# Reshaping a nanobody against an Oceanospirillales dehydrogenase

The target is a dehydrogenase from Oceanospirillales, possibly just one domain of it. The site is mostly helical, mixing aromatic and aliphatic side chains with many acidic ones.

Target sequence: MSDSSVASFQFHRQQLAEFAEKLPVALAEVVQEEQKNELVANLAAACEALDQDHANGWHLAQNWFFSFIGNHPQLTPIVPRDLLWFLGGDCLHFLSDEEIDQFQKVEDKMADDNLSWSDAKRQIFNH

Starting nanobody: QVQLQESGGGLVQAGGSLRLSCAASGNNLDYYPMGWYRQAPGKEREFVAGIIGERYTKYADSVKGRFTISRDNAKNTVYLQMNSLKPEDTAVYYCAVNLGASLRSPVGPTYWGQGTQVTVSS

Here is the predicted structure of the unmutated complex.
Amino acid sequence: MSDSSVASFQFHRQQLAEFAEKLPVALAEVVQEEQKNELVANLAAACEALDQDHANGWHLAQNWFFSFIGNHPQLTPIVPRDLLWFLGGDCLHFLSDEEIDQFQKVEDKMADDNLSWSDAKRQIFNH
Amino acid sequence: QVQLQESGGGLVQAGGSLRLSCAASGNNLDYYPMGWYRQAPGKEREFVAGIIGERYTKYADSVKGRFTISRDNAKNTVYLQMNSLKPEDTAVYYCAVNLGASLRSPVGPTYWGQGTQVTVSS
């Protein structure tokens, strides 16, 4: 396990946590209280599973985001695109082939140049 | 649930070629990174080649220029064309799928096939 692989995972795991923390406010005037509570609880469960059993947690998170965007397309802009890339699978359906290629290059750049995700992303996307 | 079945292994003379296939069942894998790994006796499993989507490929230095990974999404199948085979390529070859988009995930691939033996004799 390389240091850059761990750093990439930790960055995206943190971005997922930050999204989960903001989610209740984002849903407050969009969905009914019971649906909001279910969405929040299911995402929290996916995050917990990801920490305990990466394979199961990956499936839960992928399914949560795929369903979330499918059921609430007006909220798509609040979901970071690099988080969708990170989760992968059916979530990649929401990204263009160009974006997928660019995110792969960001991760390669991190490893090759020993950069943070943010710094590597700035280099790949702003050129 | 994803299941992977490798085929195409066997015994081949040095300098020869083999084409490995990995058929996936259970799910559509169009957007999942897929790769080939190998394990020689007494050694750790090592990355050989990976493919994401239809155009991003990556190869271990030891096989670059000799091996080509490709996929056929209509058949839910990934291929490894192995040319100019050497005795050092002798190993069990495993097909694998990552659930996330990263080929560099610290947990590695999520689903593995059972492996297919490739033996290269001198």

Numbering runs sequentially along each chain, not by an antibody scheme. Every structure and outcome here is a prediction, with no measured affinity behind it. The starting nanobody, our first running best, has no reliable pose.

## A101R

What does arginine do at CDR3 position 101? It is predicted to be deleterious. Neither version docks convincingly, so contacts cannot say why.

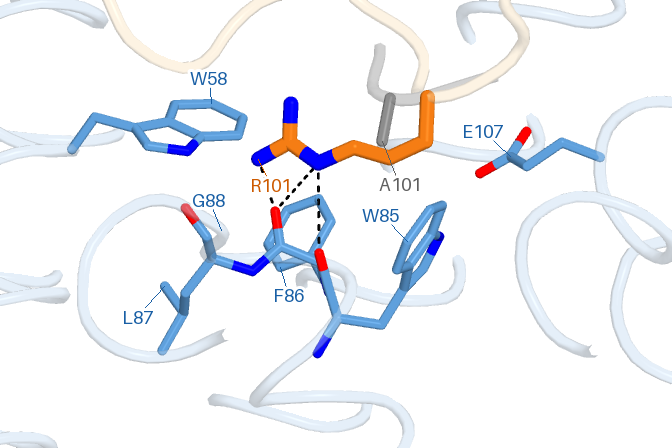
A101R near target Trp85 and Glu107, old binder laid onto the new pose, with the old side chain gray, the new orange and target residues blue. In every panel, a dashed line is a polar contact in that particular model; the text follows the consensus of the predictions, so the two can differ.

## Y31L/Y111D

What about replacing tyrosines in CDR1 and CDR3? The pair is predicted to be harmful. Both rings go, but no dependable pose exists to interpret.

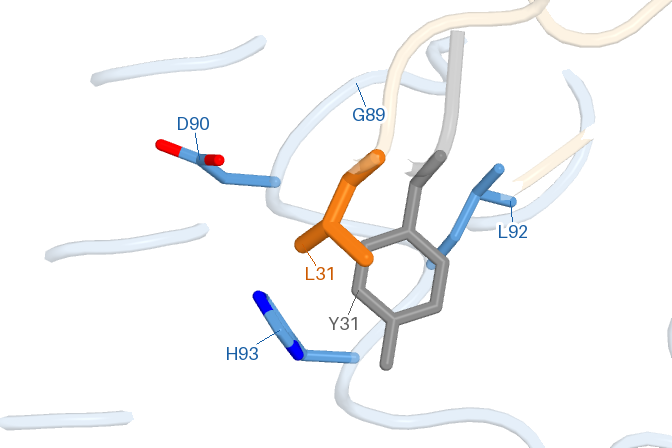
Y31L beside target Gly89, Leu92 and His93.

## R104Y/Y111F

How do these aromatic replacements in CDR3 fare? The prediction is deleterious, and the uncertain placement leaves it unexplained.

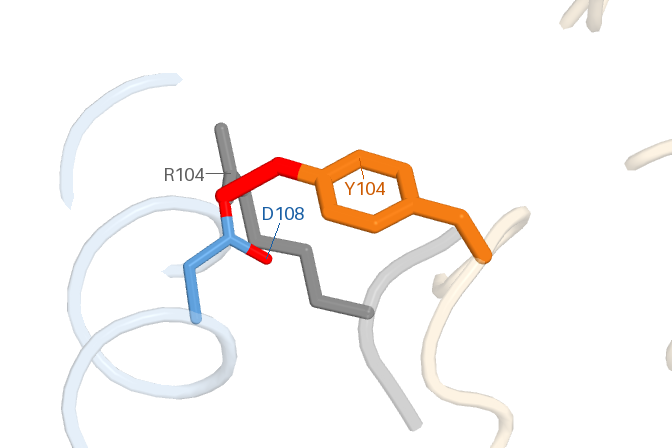
R104Y near target Asp108, old binder laid onto the new pose.

## G53R/Y56W

And larger side chains in CDR2? They are predicted to be strongly beneficial, becoming the running best.

A confident pose appears. Trp56 lies against target Asp97, Ile100, Asp101 and Gln104 and hydrogen-bonds to Asp101, fitting for a broad ring with an NH donor. Arg53 only grazes target Asp97. Tryptophan looks the likelier contributor, though neither replacement is tested alone.

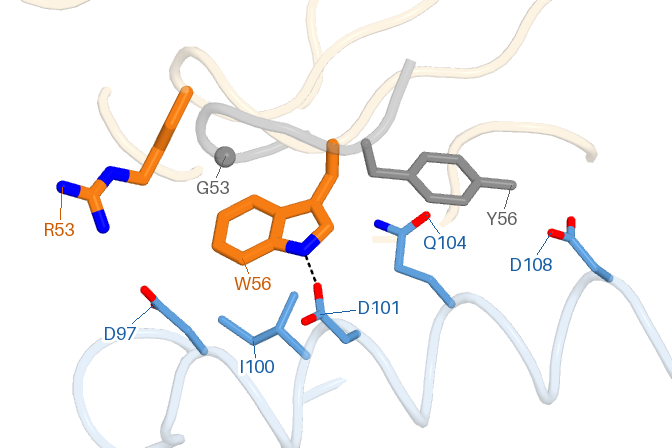
G53R/Y56W with target Asp97, Ile100, Asp101 and Gln104.

## L99I/S102N

How do conservative CDR3 replacements do? These are predicted to be harmful.

Ile99 keeps leucine's contact with target Trp58 and its backbone hydrogen bond to Gln62, but loses His59. Asn102 still bonds to target Glu107. Farther off, the binder's Arg55 and Trp56 lose their polar links to target Asp101, suggesting a wider shift.

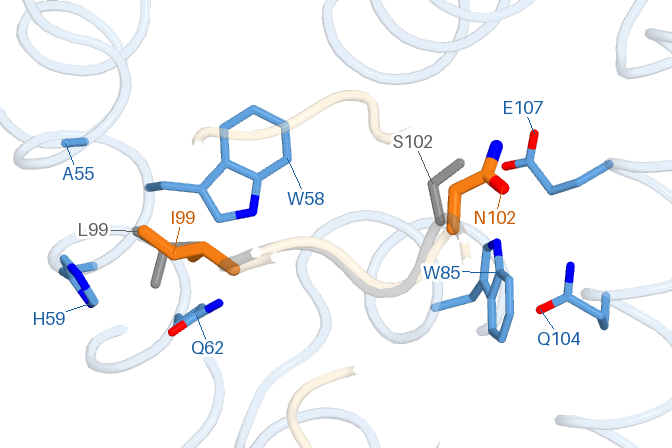
L99I/S102N with target Trp58, His59, Gln62 and Glu107.

## L99F/G108N

Does CDR3 suit more bulk here? The model calls this mutant deleterious.

Phe99 retains the backbone bond but no longer packs against target Trp58 or His59. Asn108 settles on Trp58, which glycine only brushed, while the binder's Arg104 loses its salt bridge to target Asp112. Leucine's shape may fit position 99 better.

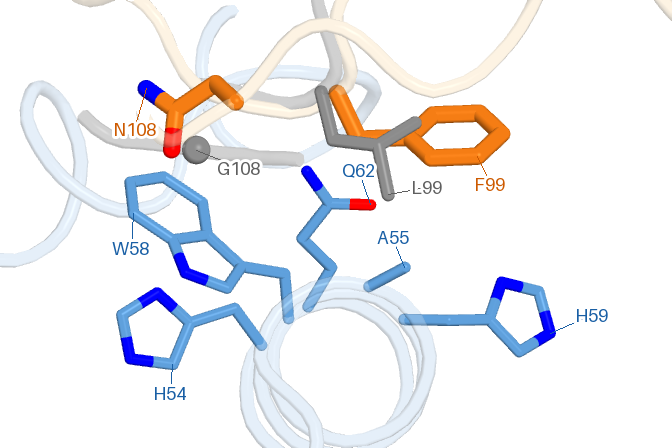
L99F/G108N with target His54, Trp58 and His59.

## I52L

What does moving a methyl branch in CDR2 do? It is predicted to be highly beneficial, and the running best takes it on.

Ile52 hardly reaches target Gln104, whereas Leu52 packs against target Leu92. That hydrophobic pairing plausibly outweighs the lost contact between the binder's Val107 and target Trp58.

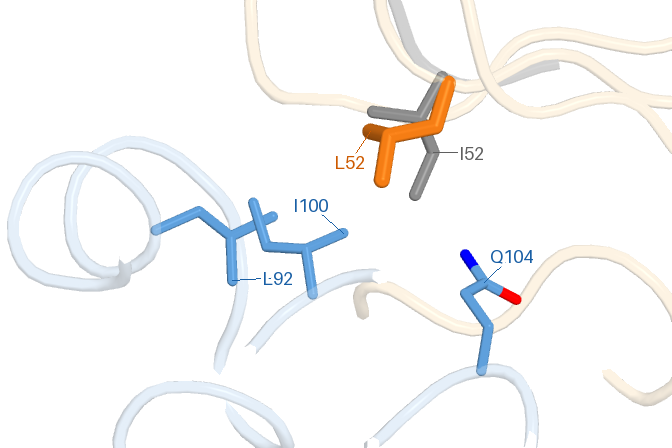
I52L with target Leu92, Ile100 and Gln104.

## N28P/Y31L

How does CDR1 take proline and leucine? Together they are predicted to be harmful.

Pro28 loses asparagine's faint touch on target Asp90. Leu31 stays on target Gly89 and His93 and adds Asp90, but gives up tyrosine's packing on Leu92 and hydrogen bond to His93.

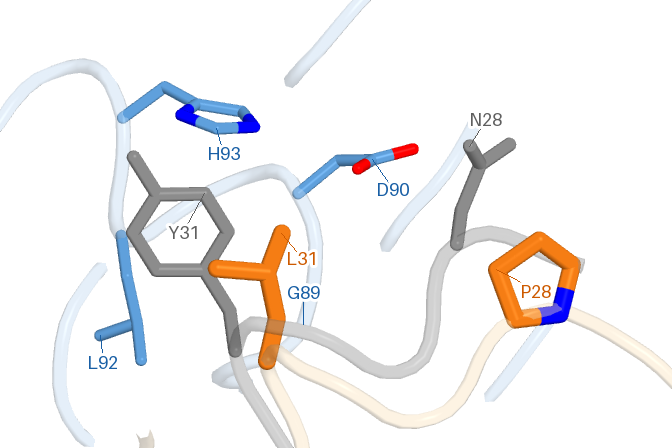
N28P/Y31L with target Gly89, Asp90, Leu92 and His93.

## G100W/A101M

What if neighbouring small CDR3 residues grow? The predicted effect is severely deleterious.

Trp100 packs on target Trp58 and Phe86, which glycine skimmed, but Met101 loses alanine's close fit against target Trp85 and Leu92. The binder's Leu99 also parts from target Trp58 and Gln62. The added bulk probably displaces the loop.

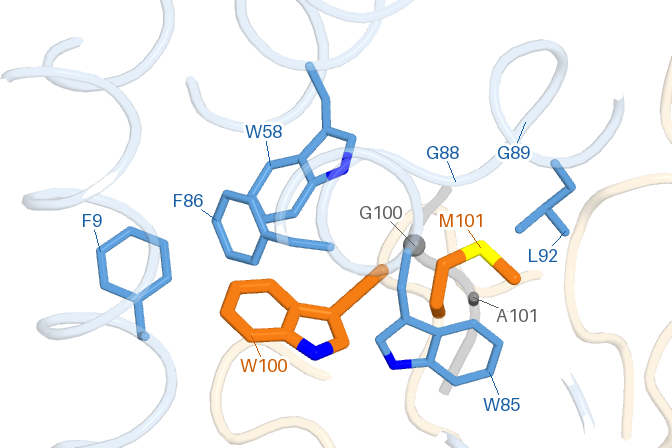
G100W/A101M with target Trp58, Trp85, Phe86 and Leu92.

## S105H/Y111D

What about histidine and aspartate in CDR3? This mutant is predicted to be harmful.

His105 trades a backbone hydrogen bond to target Ser5 for packing. Asp111 makes no lasting contact, forfeiting tyrosine's bond to target His59, perhaps because it is too short. The salt bridge from the binder's Arg104 to target Asp112 also goes.

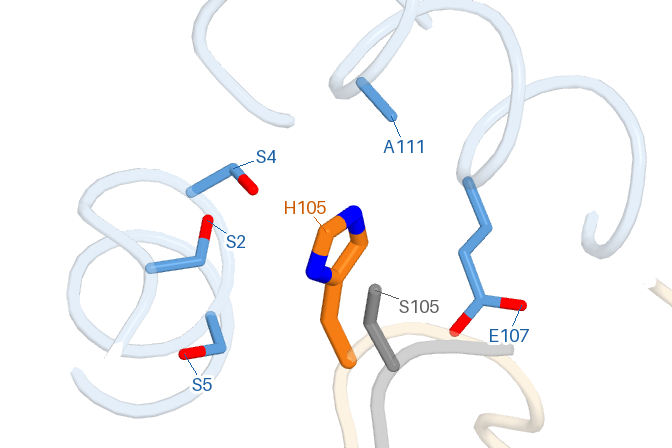
S105H with target Ser4 and Ser5.

## A101P

How does proline fare at 101? It is predicted to be neutral, so alanine stays.

Pro101 keeps target Trp85 and exchanges Leu92 for Phe86 and Gly88. A compact ring seems to fit about as well as a methyl group.

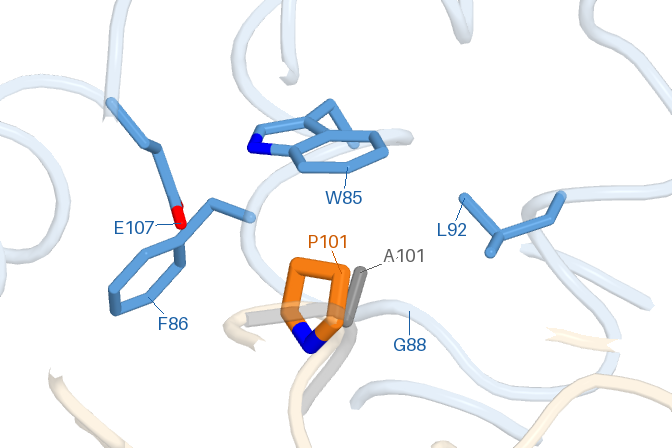
A101P with target Trp85, Phe86, Gly88 and Leu92.

## W56N/A101L

What follows from shrinking 56 while enlarging 101? The combination is predicted to be very harmful.

The confident pose vanishes. Asparagine cannot cover tryptophan's patch around target Ile100, and leucine may crowd target Trp85, so either could be responsible.

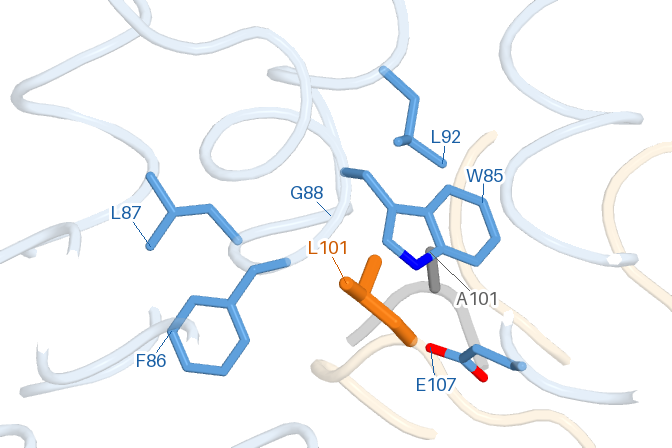
A101L near target Trp85, Phe86 and Leu92.

## N28I/Y31L

How do aliphatic side chains do in CDR1? These are predicted to be deleterious.

Ile28 finds no steady partner. Leu31 rests on target Gly89 and Asp90, abandoning Leu92 and His93, and the binder's Tyr111 loses its bond to target His59.

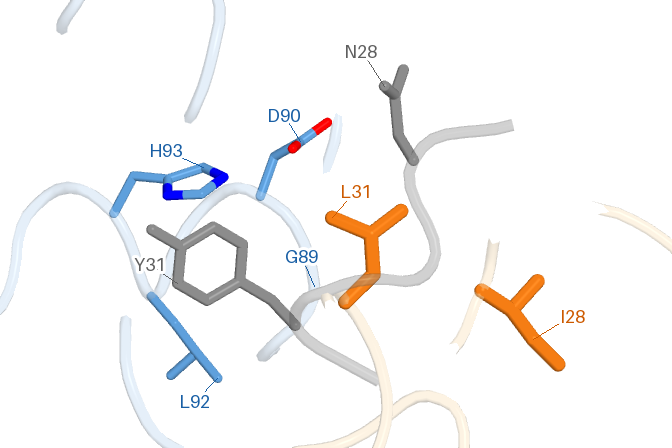
N28I/Y31L with target Gly89, Asp90, Leu92 and His93.

## L52F/P109G

What about adding a ring in CDR2 and removing one in CDR3? The pair is predicted to be helpful and becomes the running best.

Phe52 holds target Leu92 and extends to Ile100. Gly109 surrenders proline's packing on target His54, Ala55 and Trp58 for a backbone-to-backbone hydrogen bond with Asp53, which the binder's Gly108 now bonds to as well. Glycine's flexibility and free NH may allow this, though the replacements share the credit.

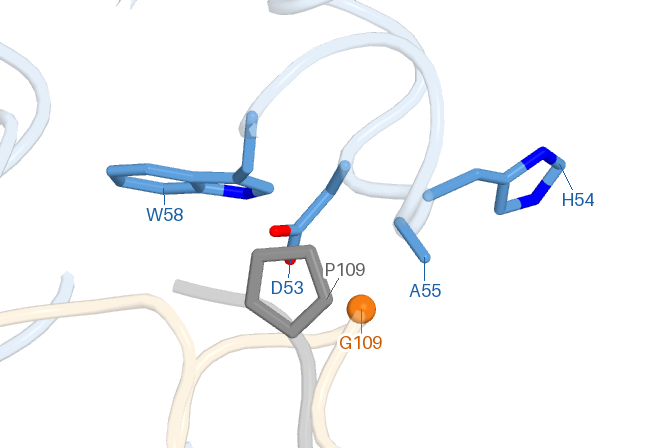
P109G with target Asp53, His54, Ala55 and Trp58.

## Y31N

What does asparagine alone do at CDR1 position 31? It is predicted to be sharply deleterious.

Asn31 keeps target Gly89 and hydrogen-bonds to His93, but loses tyrosine's packing on Leu92 and His93. The binder's Phe52 slips off target Ile100, and Gly109 loses target Asp53. A hydrogen bond apparently cannot substitute for the ring.

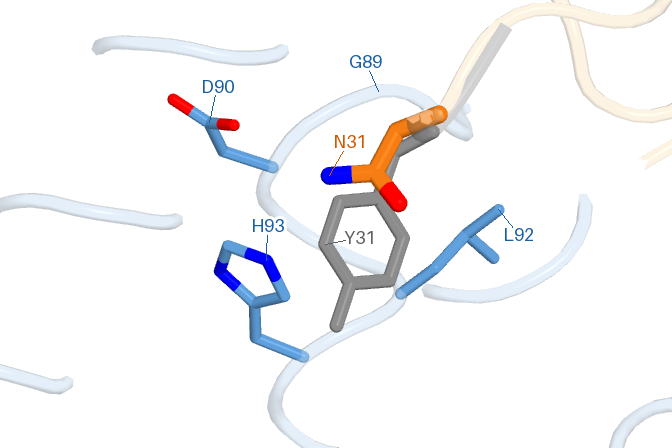
Y31N with target Gly89, Leu92 and His93.

## What this target wants

The best design carries I52F/G53R/Y56W/P109G and is predicted to be far better than the start, with a confident interface.

Its sequence: QVQLQESGGGLVQAGGSLRLSCAASGNNLDYYPMGWYRQAPGKEREFVAGIFRERWTKYADSVKGRFTISRDNAKNTVYLQMNSLKPEDTAVYYCAVNLGASLRSPVGGTYWGQGTQVTVSS

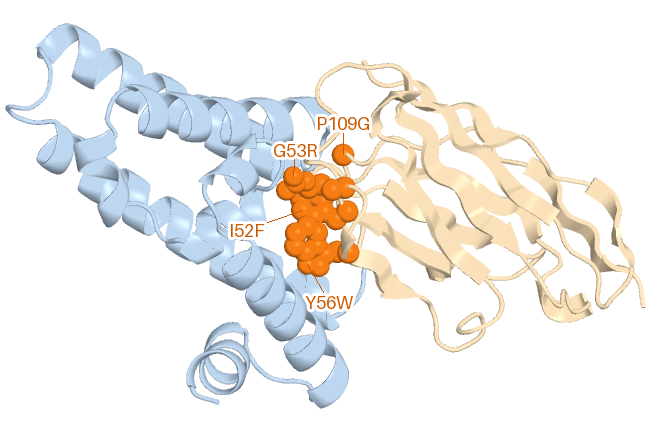
The whole complex, target pale blue and binder pale orange, with side chains changed from the start as orange spheres.

The predictions favor broad side chains over target Leu92, His93 and Ile100: tyrosine at binder position 31, leucine or phenylalanine at 52, and tryptophan at 56, which also bonds to target Asp101.

In CDR3, they favor Leu99 against target Trp58 and His59, alanine or proline at 101 against target Trp85, and Tyr111 bonding to target His59. Glycines at 108 and 109 offer their backbone to target Asp53.

The modelled acidic surface pairs with basic residues: binder Arg55 with target Asp97, Lys58 with Asp108, and Arg104 with Asp108 and Asp112.

The predictions discourage losing the rings at 31, 56 or 111, replacing Leu99, and adding bulk at 100 or 101. Of these warnings, only Y31N and A101R rest on single replacements.